# A nanobody against a methyltransferase, swap by swap

The surface we are looking at lies where the two ends of a methyltransferase chain come together. It offers a stretch of exposed backbone, some hydrophobic side chains, an acidic loop and an aromatic tail, and our binder, a nanobody, lies across them.

Here is the target: MIEINKIYNESCLETLSRIPDNSIDLVITSPPYNMNLRIRNGKYCSRQIVKEFSTKYENFDDNIPIEEYYKFHFKVLKELLRTSNIIFYNIQIVTGSKRAIFKIIGELSDYLKDIIIWDKGYAQPAMAQNVLNRRTELILIFDAKDAISRQFKKANFKRGTLDDLWLIKRGKKITSSHSAVFPEELVKNIIENFSDEGDLIYDPFMGTGTTAYVAKLLNRNYLGSELTSRYYEVINKRLSELKCQISFY

And here is the starting nanobody: DVQLVESGGGLVQPGGSLRLSCAASGRTFSDLAMGWFRQAPGKEREFIGAISGSGGLLYYALSEKGRFTISRDNSKNTLYLQMNSLRPEDTAVYYCAASLDPNRLILRYDYWGQGTLVTVSS

A model of the two together, with the target as the first chain:
């Protein structure tokens, strides 16, 4: 039993454990590229930062984070498939996650309905020689019940008008330091085309709250998880500033 | 098709409690999302909250600070509204409503009960 139109300051696995089977209409999420992996691997490149993190987590090991990254996302996706009708799962293909992401796609291929290529319109030049710039991201579309068909059960676009390549520039930063910027336009396009008013939208990695904000703006219900207390406070402030007419009957 | 009958209303003193019931028939109860509404004299109908067909999803529209609790018993085809710490401003006709979509808690209710009067006064 869980109350909707709320954000829970906890792990999404804790939130998901209270969500009934087949109760969420649409998932939209952009998981952090390197949740604990960046803390354990690359983002603690200085010896001091890595040492402090290793002291908090006694079994820190660079080889373990890739396997734990895979296991965590696989577990989350299995729970999303249990609870949700259709899942838009934004991922980036980068060195630290590439192998795990393709393994996840392979093992869950029976549930992969389609892929949208998100073209951000711009890429920072790669830092290393002989490396492609990373301009695009993938939006994996999982369907718990009918992934073999490319036909969407809720589709609010006219035949022939919606492509699998979306040019949408990166969204505005909400905070100065840790914004995985999930643009409002991207979320709006997903919600408008693949859900109806009153539908329940879930984001297991809410970040600064764009999914909930756009859902509330578009007269959808929302549910969210955000482990980080600082982001949780940003989400609640952002939602409180939006005067929304949720009561529709 | 779906028939809803509220009961449990009446006169209660401020600070008291009441439990309203809504008996449903005509369709499989667990396929219905259920909601509670009220209408005070001279005011528009107000959404109180809702519960999904399984009982696993809840929504409360009013910030009543936990004074009202929505529950259901699918073995008895009954929806409940537990009201505690009642105040004179809670005086209204209380309605239950049903949605044919078991997970749609807000937006369009298809069937309505006749209502039960709750009066809170000393």
């Amino acid at each position: 039993m869980i109350e909707i139109n709320k954000i829970y300051n906890e792990s999404c696995l804790e939130t998901l454990s209270r969500i009934p089977d087949n109760s969420i209409d649409l998932v939209i999420t952009s998981p952090p590229y390197n949740m604990n992996l960046r803390i354990r691997n690359g983002k603690y490149c200085s010896r001091q930062i890595v040492k402090e993190f290793s002291t908090k987590y006694e079994n820190f090991d660079d080889n373990i984070p890739i396997e734990e990254y895979y296991k965590f996302h696989f577990k989350v996706l299995k729970e999303l498939l249990r609870t949700s009708n259709i899942i838009f799962y934004n991922i980036q293909i980068v060195t630290g996650s590439k192998r795990a992401i393709f393994k996840i796609i392979g093992e869950l291929s029976d549930y992969l309905k389609d892929i949208i290529i998100w073209d951000k319109g711009y890429a920072q030049p790669a830092m290393a020689q002989n490396v492609l710039n990373r301009r695009t991201e993938l939006i994996l579309i999982f369907d718990a019940k009918d992934a073999i068909s490319r036909q969407f059960k809720k589709a609010n676009f006219k035949r022939g008008t919606l492509d699998d390549l979306w040019l949408i520039k990166r969204g505005k930063k909400i905070t100065s330091s840790h914004s995985a910027v999930f643009p409002e336009e991207l979320v709006k396009n997903i919600i408008e085309n693949f859900s109806d008013e009153g539908d329940l939208i879930y984001d297991p990695f809410m970040g600064t709250g764009t999914t909930a904000y756009v859902a509330k703006l578009l007269n959808r219900n929302y549910l969210g998880s955000e482990l980080t207390s600082r982001y949780y406070e940003v989400i609640n402030k952002r939602l409180s500033e939006l005067k929304c007419q949720i009561s529709f009957y | 098709d779906v028939q809803l009958v509220e009961s449990g209303g009446g006169l209660v003193q401020p600070g008291g409690s009441l439990r309203l019931s809504c008996a449903a028939s005509g369709r499989t109860f667990s396929d219905l999302a259920m909601g509670w509404f009220r209408q005070a004299p001279g005011k528009e109908r107000e959404f109180i909250g809702a519960i999904s067909g399984s009982g696993g999803l809840l929504y409360y529209a009013l910030s009543e600070k936990g004074r009202f609790t929505i529950s259901r018993d699918n073995s008895k085809n009954t929806l409940y509204l537990q009201m505690n710490s009642l105040r004179p401003e809670d005086t209204a006709v209380y309605y239950c409503a049903a949605s044919l979509d078991p997970n749609r808690l807000i937006l369009r209710y298809d069937y309505w009960g006749q209502g039960t009067l709750v009066t809170v006064s000393s």

Numbering runs sequentially along each chain, with no antibody scheme. At the outset, the binder's CDR2 loop hydrogen-bonds to the backbone of target Ile2 and Ile4. Its CDR3 loop reaches the target's acidic stretch, Glu197 to Asp199, and its framework meets target Tyr249.

All structures and outcomes here come from a predictive model, so real binding may differ. Every swap is made in the binder, starting from the best design so far, which I call the parent sequence.

## Glycine 56 to isoleucine, arginine 108 to lysine

We begin with Gly56, which bonds backbone to backbone with target Ile2, and Arg108, which grazes target Tyr249. The predicted effect of swapping both is strongly negative. The binder can no longer be placed reliably. A branched side chain may fit poorly where glycine sits, but either swap could be responsible.

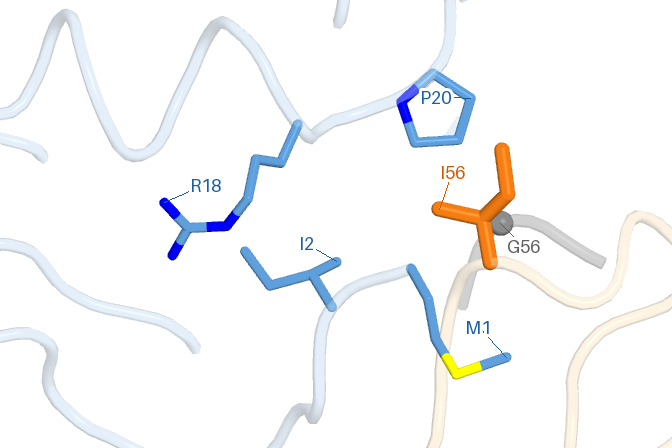
Glycine 56 to isoleucine, with the old residue gray, the new one orange, and target Met1, Ile2 and Pro20 blue. Here and below, any dashes link polar atoms that lie close in one sampled model; the text counts only contacts that most of the models share.

## Arginine 104 to lysine

Binder Arg104 forms a salt bridge with target Asp199. Lysine here is predicted to be advantageous. It keeps the bridge and rests against target Gly198, despite approaching the like charge of target Lys154. Meanwhile, binder Phe47 moves its contact from target Tyr249 to Phe248. Perhaps the slimmer side chain fits the acidic loop more neatly. This becomes the parent sequence.

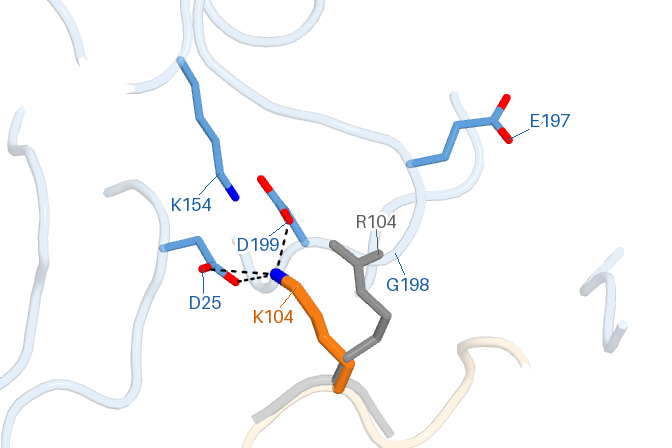
Arginine 104 to lysine, beside target Lys154, Gly198 and Asp199.

## Glycine 55 to valine, isoleucine 106 to valine

Gly55 only brushes target Met1, while Ile106 sits against target Asn221, Ile246 and Phe248. Together, the valines are predicted to be very damaging. Val106 keeps the same partners, Val55 skims target Pro20, and binder Asn103 loses its hydrogen bond to target Asn22. Lost flexibility or looser packing might explain it; we cannot separate the two swaps.

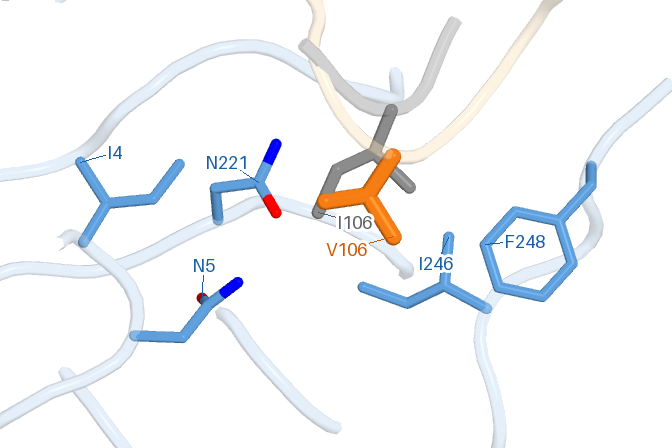
Isoleucine 106 to valine, among target Asn221, Ile246 and Phe248.

## Leucine 57 to isoleucine

Now take Leu57, which nestles among target Ile4, Pro20 and Ser23. Its isomer has a strongly negative predicted effect. Ile57 touches those same residues, but binder Leu105 loses contact with target Ile4, and the bond from binder Asn103 to target Asn22 disappears. Branching next to the backbone may shift the binder enough to loosen CDR3.

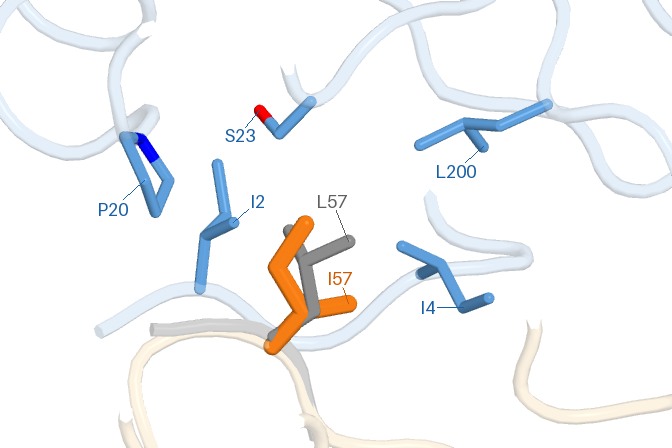
Leucine 57 to isoleucine, facing target Ile4, Pro20 and Ser23.

## Leucine 57 to glutamate, tyrosine 59 to tryptophan

This design changes the same leucine along with Tyr59, which lies against target Ile4 and Asn5. The pair is predicted to be severely damaging, and no dependable complex emerges. Burying a charge beside hydrophobic residues is probably costly, though the larger ring could also interfere.

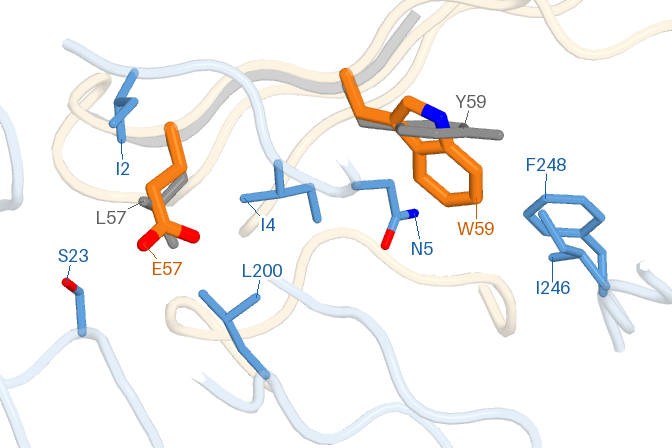
Leucine 57 to glutamate and tyrosine 59 to tryptophan, laid onto the parent's pose near target Ile4, Asn5 and Ser23.

## Leucine 58 to valine, leucine 107 to phenylalanine

Leu58 touches target Met1 and pairs its backbone with target Ile2 and Ile4. Leu107 hardly reaches target Glu197 and Phe248. For this design, the predicted effect is positive.

Val58 keeps those contacts and adds target Glu3, while Phe107 settles against target Glu197 and Gly198. Binder Tyr109 gains packing and a backbone hydrogen bond with target Phe248. Glycine leaves backbone exposed, which may give the flat ring a place to lie. Both swaps join the parent sequence.

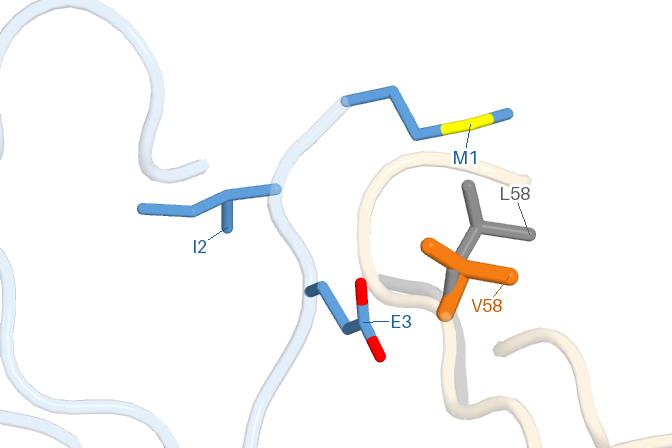
Leucine 58 to valine, alongside target Met1, Ile2 and Glu3.

## Phenylalanine 107 to leucine

What if Phe107, lying on target Glu197 and Gly198, returns to leucine while Val58 stays? The predicted effect is negative. Leucine reaches both residues and target Ser247 too, but binder Tyr109 loses its hold on target Phe248. So the ring itself contributes, plausibly by positioning the neighboring stretch of CDR3.

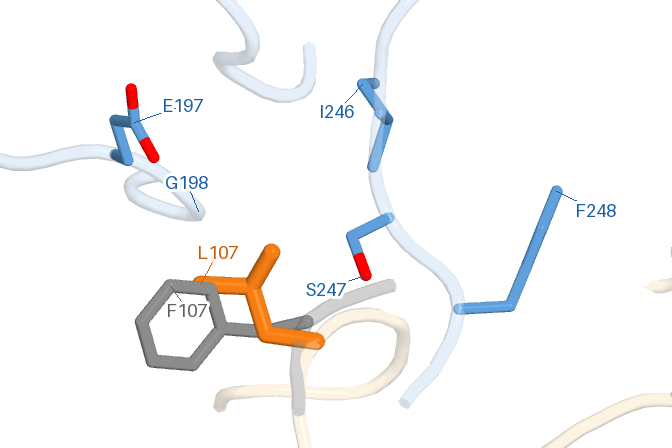
Phenylalanine 107 to leucine, near target Glu197, Gly198 and Ser247.

## Glycine 56 to alanine, leucine 105 to tyrosine

Gly56 bonds to the backbone of target Ile2, and Leu105 leans on target Ile4. Enlarging both is predicted to be highly damaging. With no trustworthy arrangement to inspect, we can only suspect crowding at one or both sites.

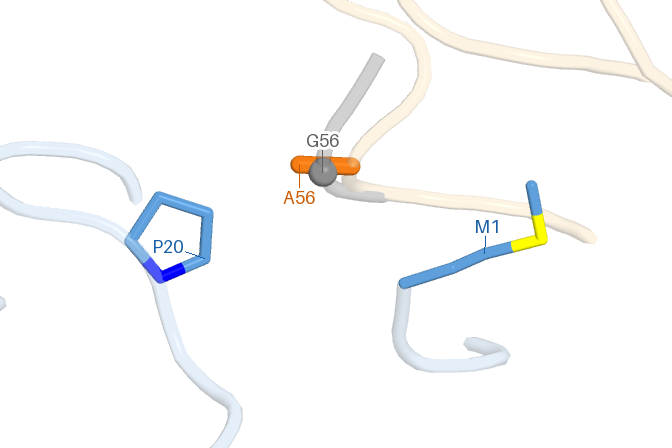
Glycine 56 to alanine, with target Met1 and Pro20.

## Leucine 57 to lysine

Here lysine replaces the leucine that meets target Ile4, Pro20 and Ser23. The predicted effect is sharply negative, and the binder's placement becomes uncertain. The likely cost is stripping water from a charge in a largely nonpolar site.

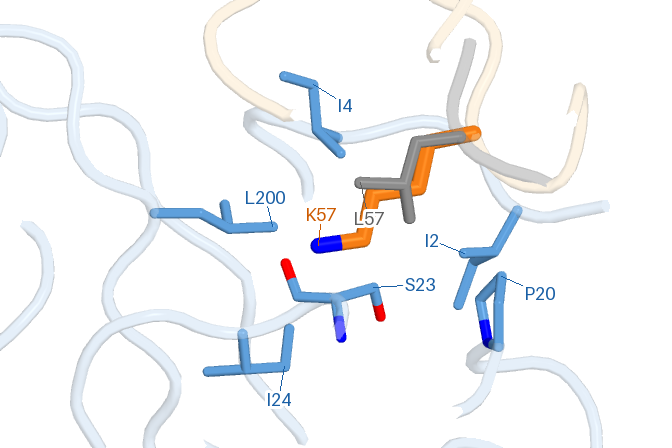
Leucine 57 to lysine, overlaid on the parent's pose among target Ile4, Pro20 and Ser23.

## Valine 58 to isoleucine, phenylalanine 107 to glutamate

Val58 runs along target Met1 to Ile4, and Phe107 covers target Glu197 and Gly198. This combination is predicted to be damaging. Ile58 preserves its contacts, but Glu107 retains only target Gly198, and binder Tyr109 loses its backbone bond to target Phe248. Glutamate may be repelled by the acidic loop.

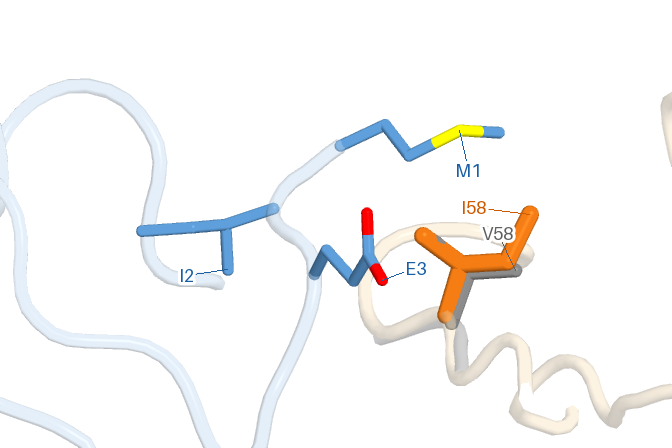
Valine 58 to isoleucine, next to target Met1, Ile2 and Glu3.

## Valine 58 to isoleucine

Now we change only Val58, whose side chain touches target Met1 and Glu3. Isoleucine is predicted to be tolerated, with essentially no change, and the parent sequence keeps valine. The packing and backbone bonds persist, which points to glutamate as the trouble in the previous design.

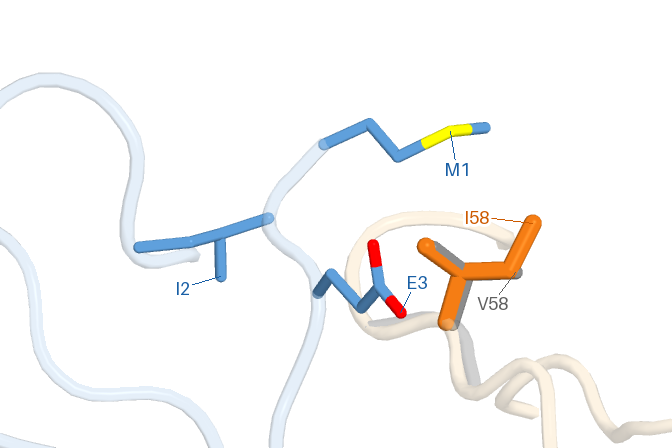
Valine 58 to isoleucine alone, with target Met1, Ile2 and Glu3.

## Leucine 57 to phenylalanine

This time an aromatic ring takes leucine's place against target Ile4, Pro20 and Ser23. The swap is predicted to be very damaging. Yet Phe57 keeps those neighbors and adds target Ile2 and Leu200. The contacts do not explain the result, though the ring may be too bulky to sit comfortably.

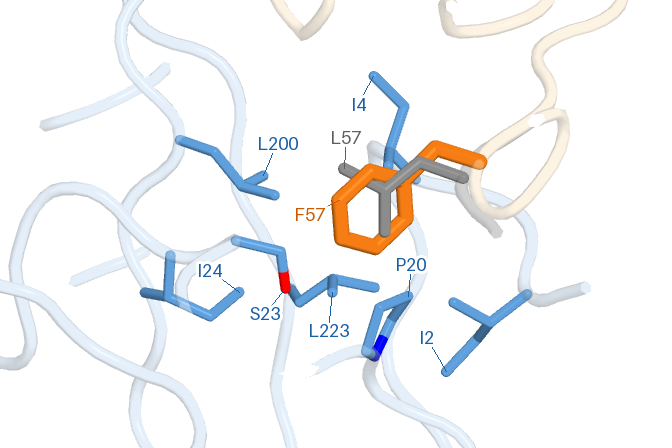
Leucine 57 to phenylalanine, among target Ile2, Ile4, Pro20, Ser23 and Leu200.

## Leucine 57 to glutamine

How about an uncharged, polar side chain where Leu57 meets target Ile4, Pro20 and Ser23? Glutamine's predicted effect is strongly negative, leaving no convincing binding geometry. Its amide probably finds too few hydrogen-bond partners there.

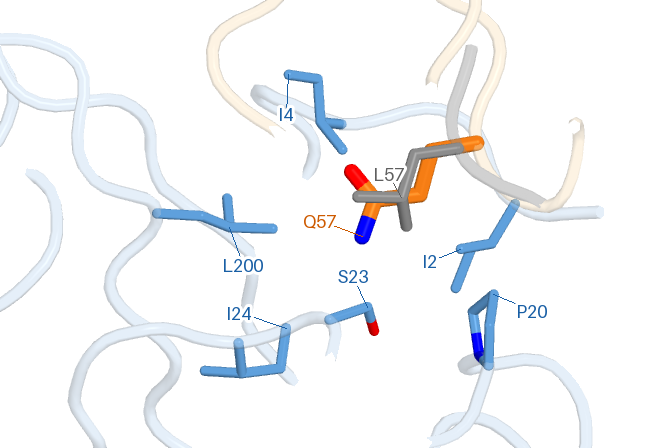
Leucine 57 to glutamine, superimposed on the parent's pose beside target Ile4, Pro20 and Ser23.

## Leucine 100 to lysine, isoleucine 106 to lysine

Leu100 has no lasting contact with the target, whereas Ile106 touches target Asn221, Ile246 and Phe248. The two lysines are predicted to be advantageous.

Lys100 still has no consistent partner. Lys106 stays against target Ile246 and Phe248, and its backbone hydrogen-bonds to target Asn221. Lysine's long carbon chain may preserve the packing, while position 100 may benefit from a more water-friendly residue. We cannot credit either alone, and both enter the parent sequence.

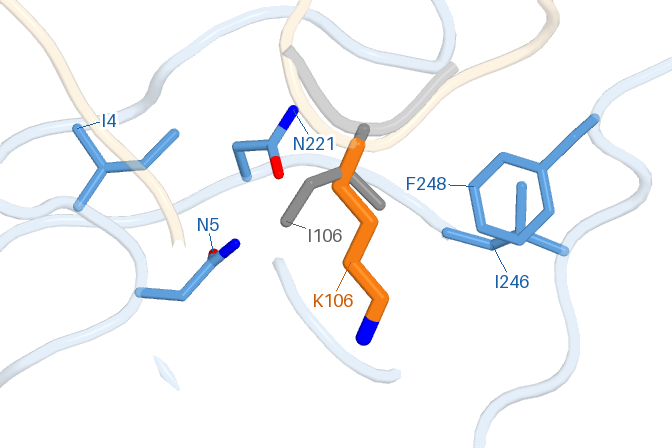
Isoleucine 106 to lysine, with target Asn221, Ile246 and Phe248.

## Arginine 108 to histidine

In this parent sequence, Arg108 lies against target Phe248. With histidine, the predicted effect is strongly negative. His108 bonds to that residue's backbone, but binder Tyr109 loses its own bond there. Binder Trp112 also leaves target Phe248, and binder Arg45 loses its hydrogen bond to target Tyr249. The new bond seems to come at the expense of the wider grip on the tail.

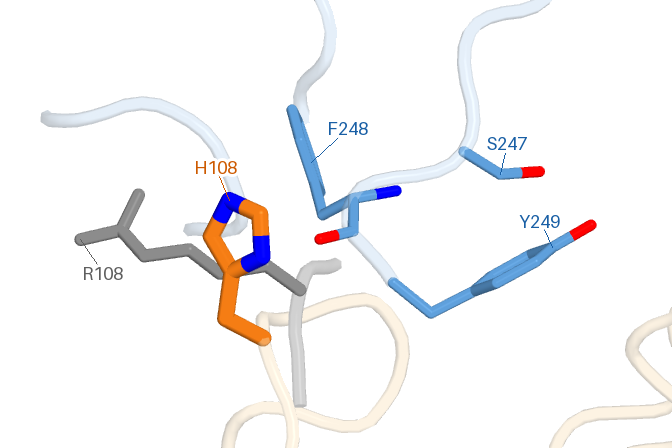
Arginine 108 to histidine, beside target Ser247, Phe248 and Tyr249.

## Phenylalanine 107 to isoleucine, arginine 108 to histidine

Phe107 rests on target Glu197 and Gly198, and Arg108 on target Phe248. Swapping these neighbors is predicted to be highly damaging. Both replacements keep those partners, but binder Arg45 lets go of target Tyr249, and binder Lys104 of target Gly198. Histidine alone could account for the decline, so isoleucine's share is unclear.

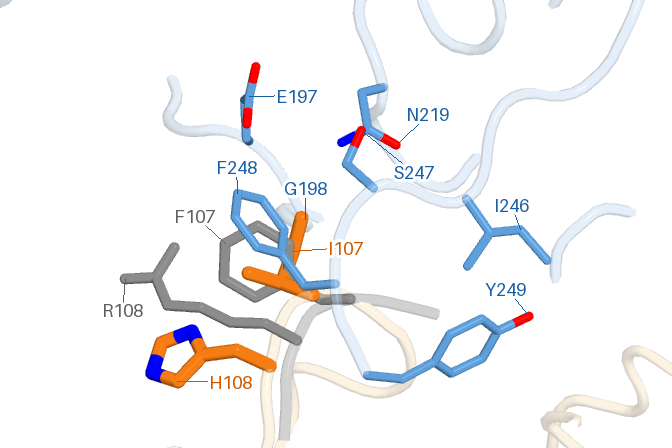
Phenylalanine 107 to isoleucine and arginine 108 to histidine, near target Glu197, Gly198 and Phe248.

## Asparagine 103 to histidine, phenylalanine 107 to asparagine

Asn103 lightly brushes target Asn22 and Ser23, while Phe107 covers target Glu197 and Gly198. Here we see a large negative predicted effect. His103 just reaches target Asn22, and Asn107 gives up the acidic loop for a backbone bond with target Tyr249. Binder Arg45 loses that tyrosine, and binder Lys106 loses target Phe248. Removing the ring may rearrange the tail, although histidine could contribute.

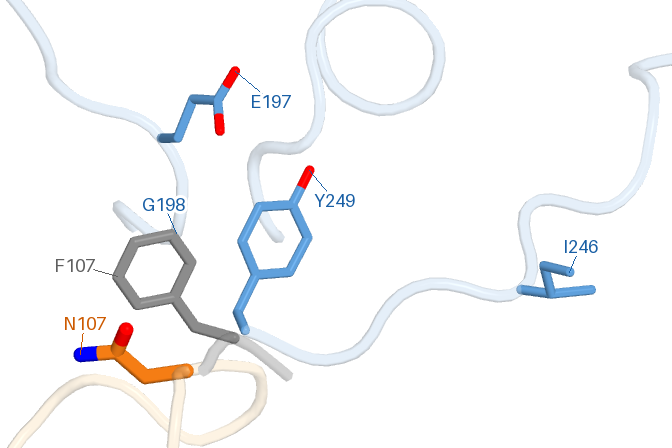
Phenylalanine 107 to asparagine, with target Glu197, Gly198 and Tyr249.

## What this target wants

The best design carries leucine 58 to valine, leucine 100 to lysine, arginine 104 to lysine, isoleucine 106 to lysine and leucine 107 to phenylalanine. Against the start, their combined predicted effect is strongly positive.

Here is its sequence: DVQLVESGGGLVQPGGSLRLSCAASGRTFSDLAMGWFRQAPGKEREFIGAISGSGGLVYYALSEKGRFTISRDNSKNTLYLQMNSLRPEDTAVYYCAASKDPNKLKFRYDYWGQGTLVTVSS

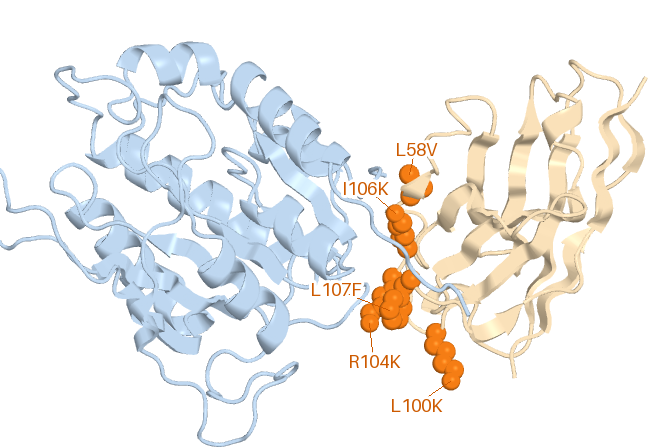
The whole final complex, with the target pale blue, the binder pale orange and the changed side chains as orange spheres.

In CDR2, the predictions favor backbone pairing with target Ile2 and Ile4, through binder Gly56 and either valine or isoleucine at 58. Between them they favor leucine at 57, where shape seems to matter as well as hydrophobicity. Binder Tyr59 and Leu105 also cover target Ile4, though neither is tested alone.

In CDR3, they favor lysine at 104 for target Asp199, phenylalanine at 107 over target Glu197 and Gly198, and the lysines at 100 and 106 taken together. Binder Arg108 and Tyr109 hold the target's aromatic tail, helped by framework Phe37, Arg45, Phe47 and Trp112.

The predictions argue against charged, polar, aromatic or beta-branched replacements for binder Leu57, against losing the ring at 107, and against histidine at 108. Enlarging the binder's glycines at 55 and 56 also looks risky, although that evidence comes only from paired swaps.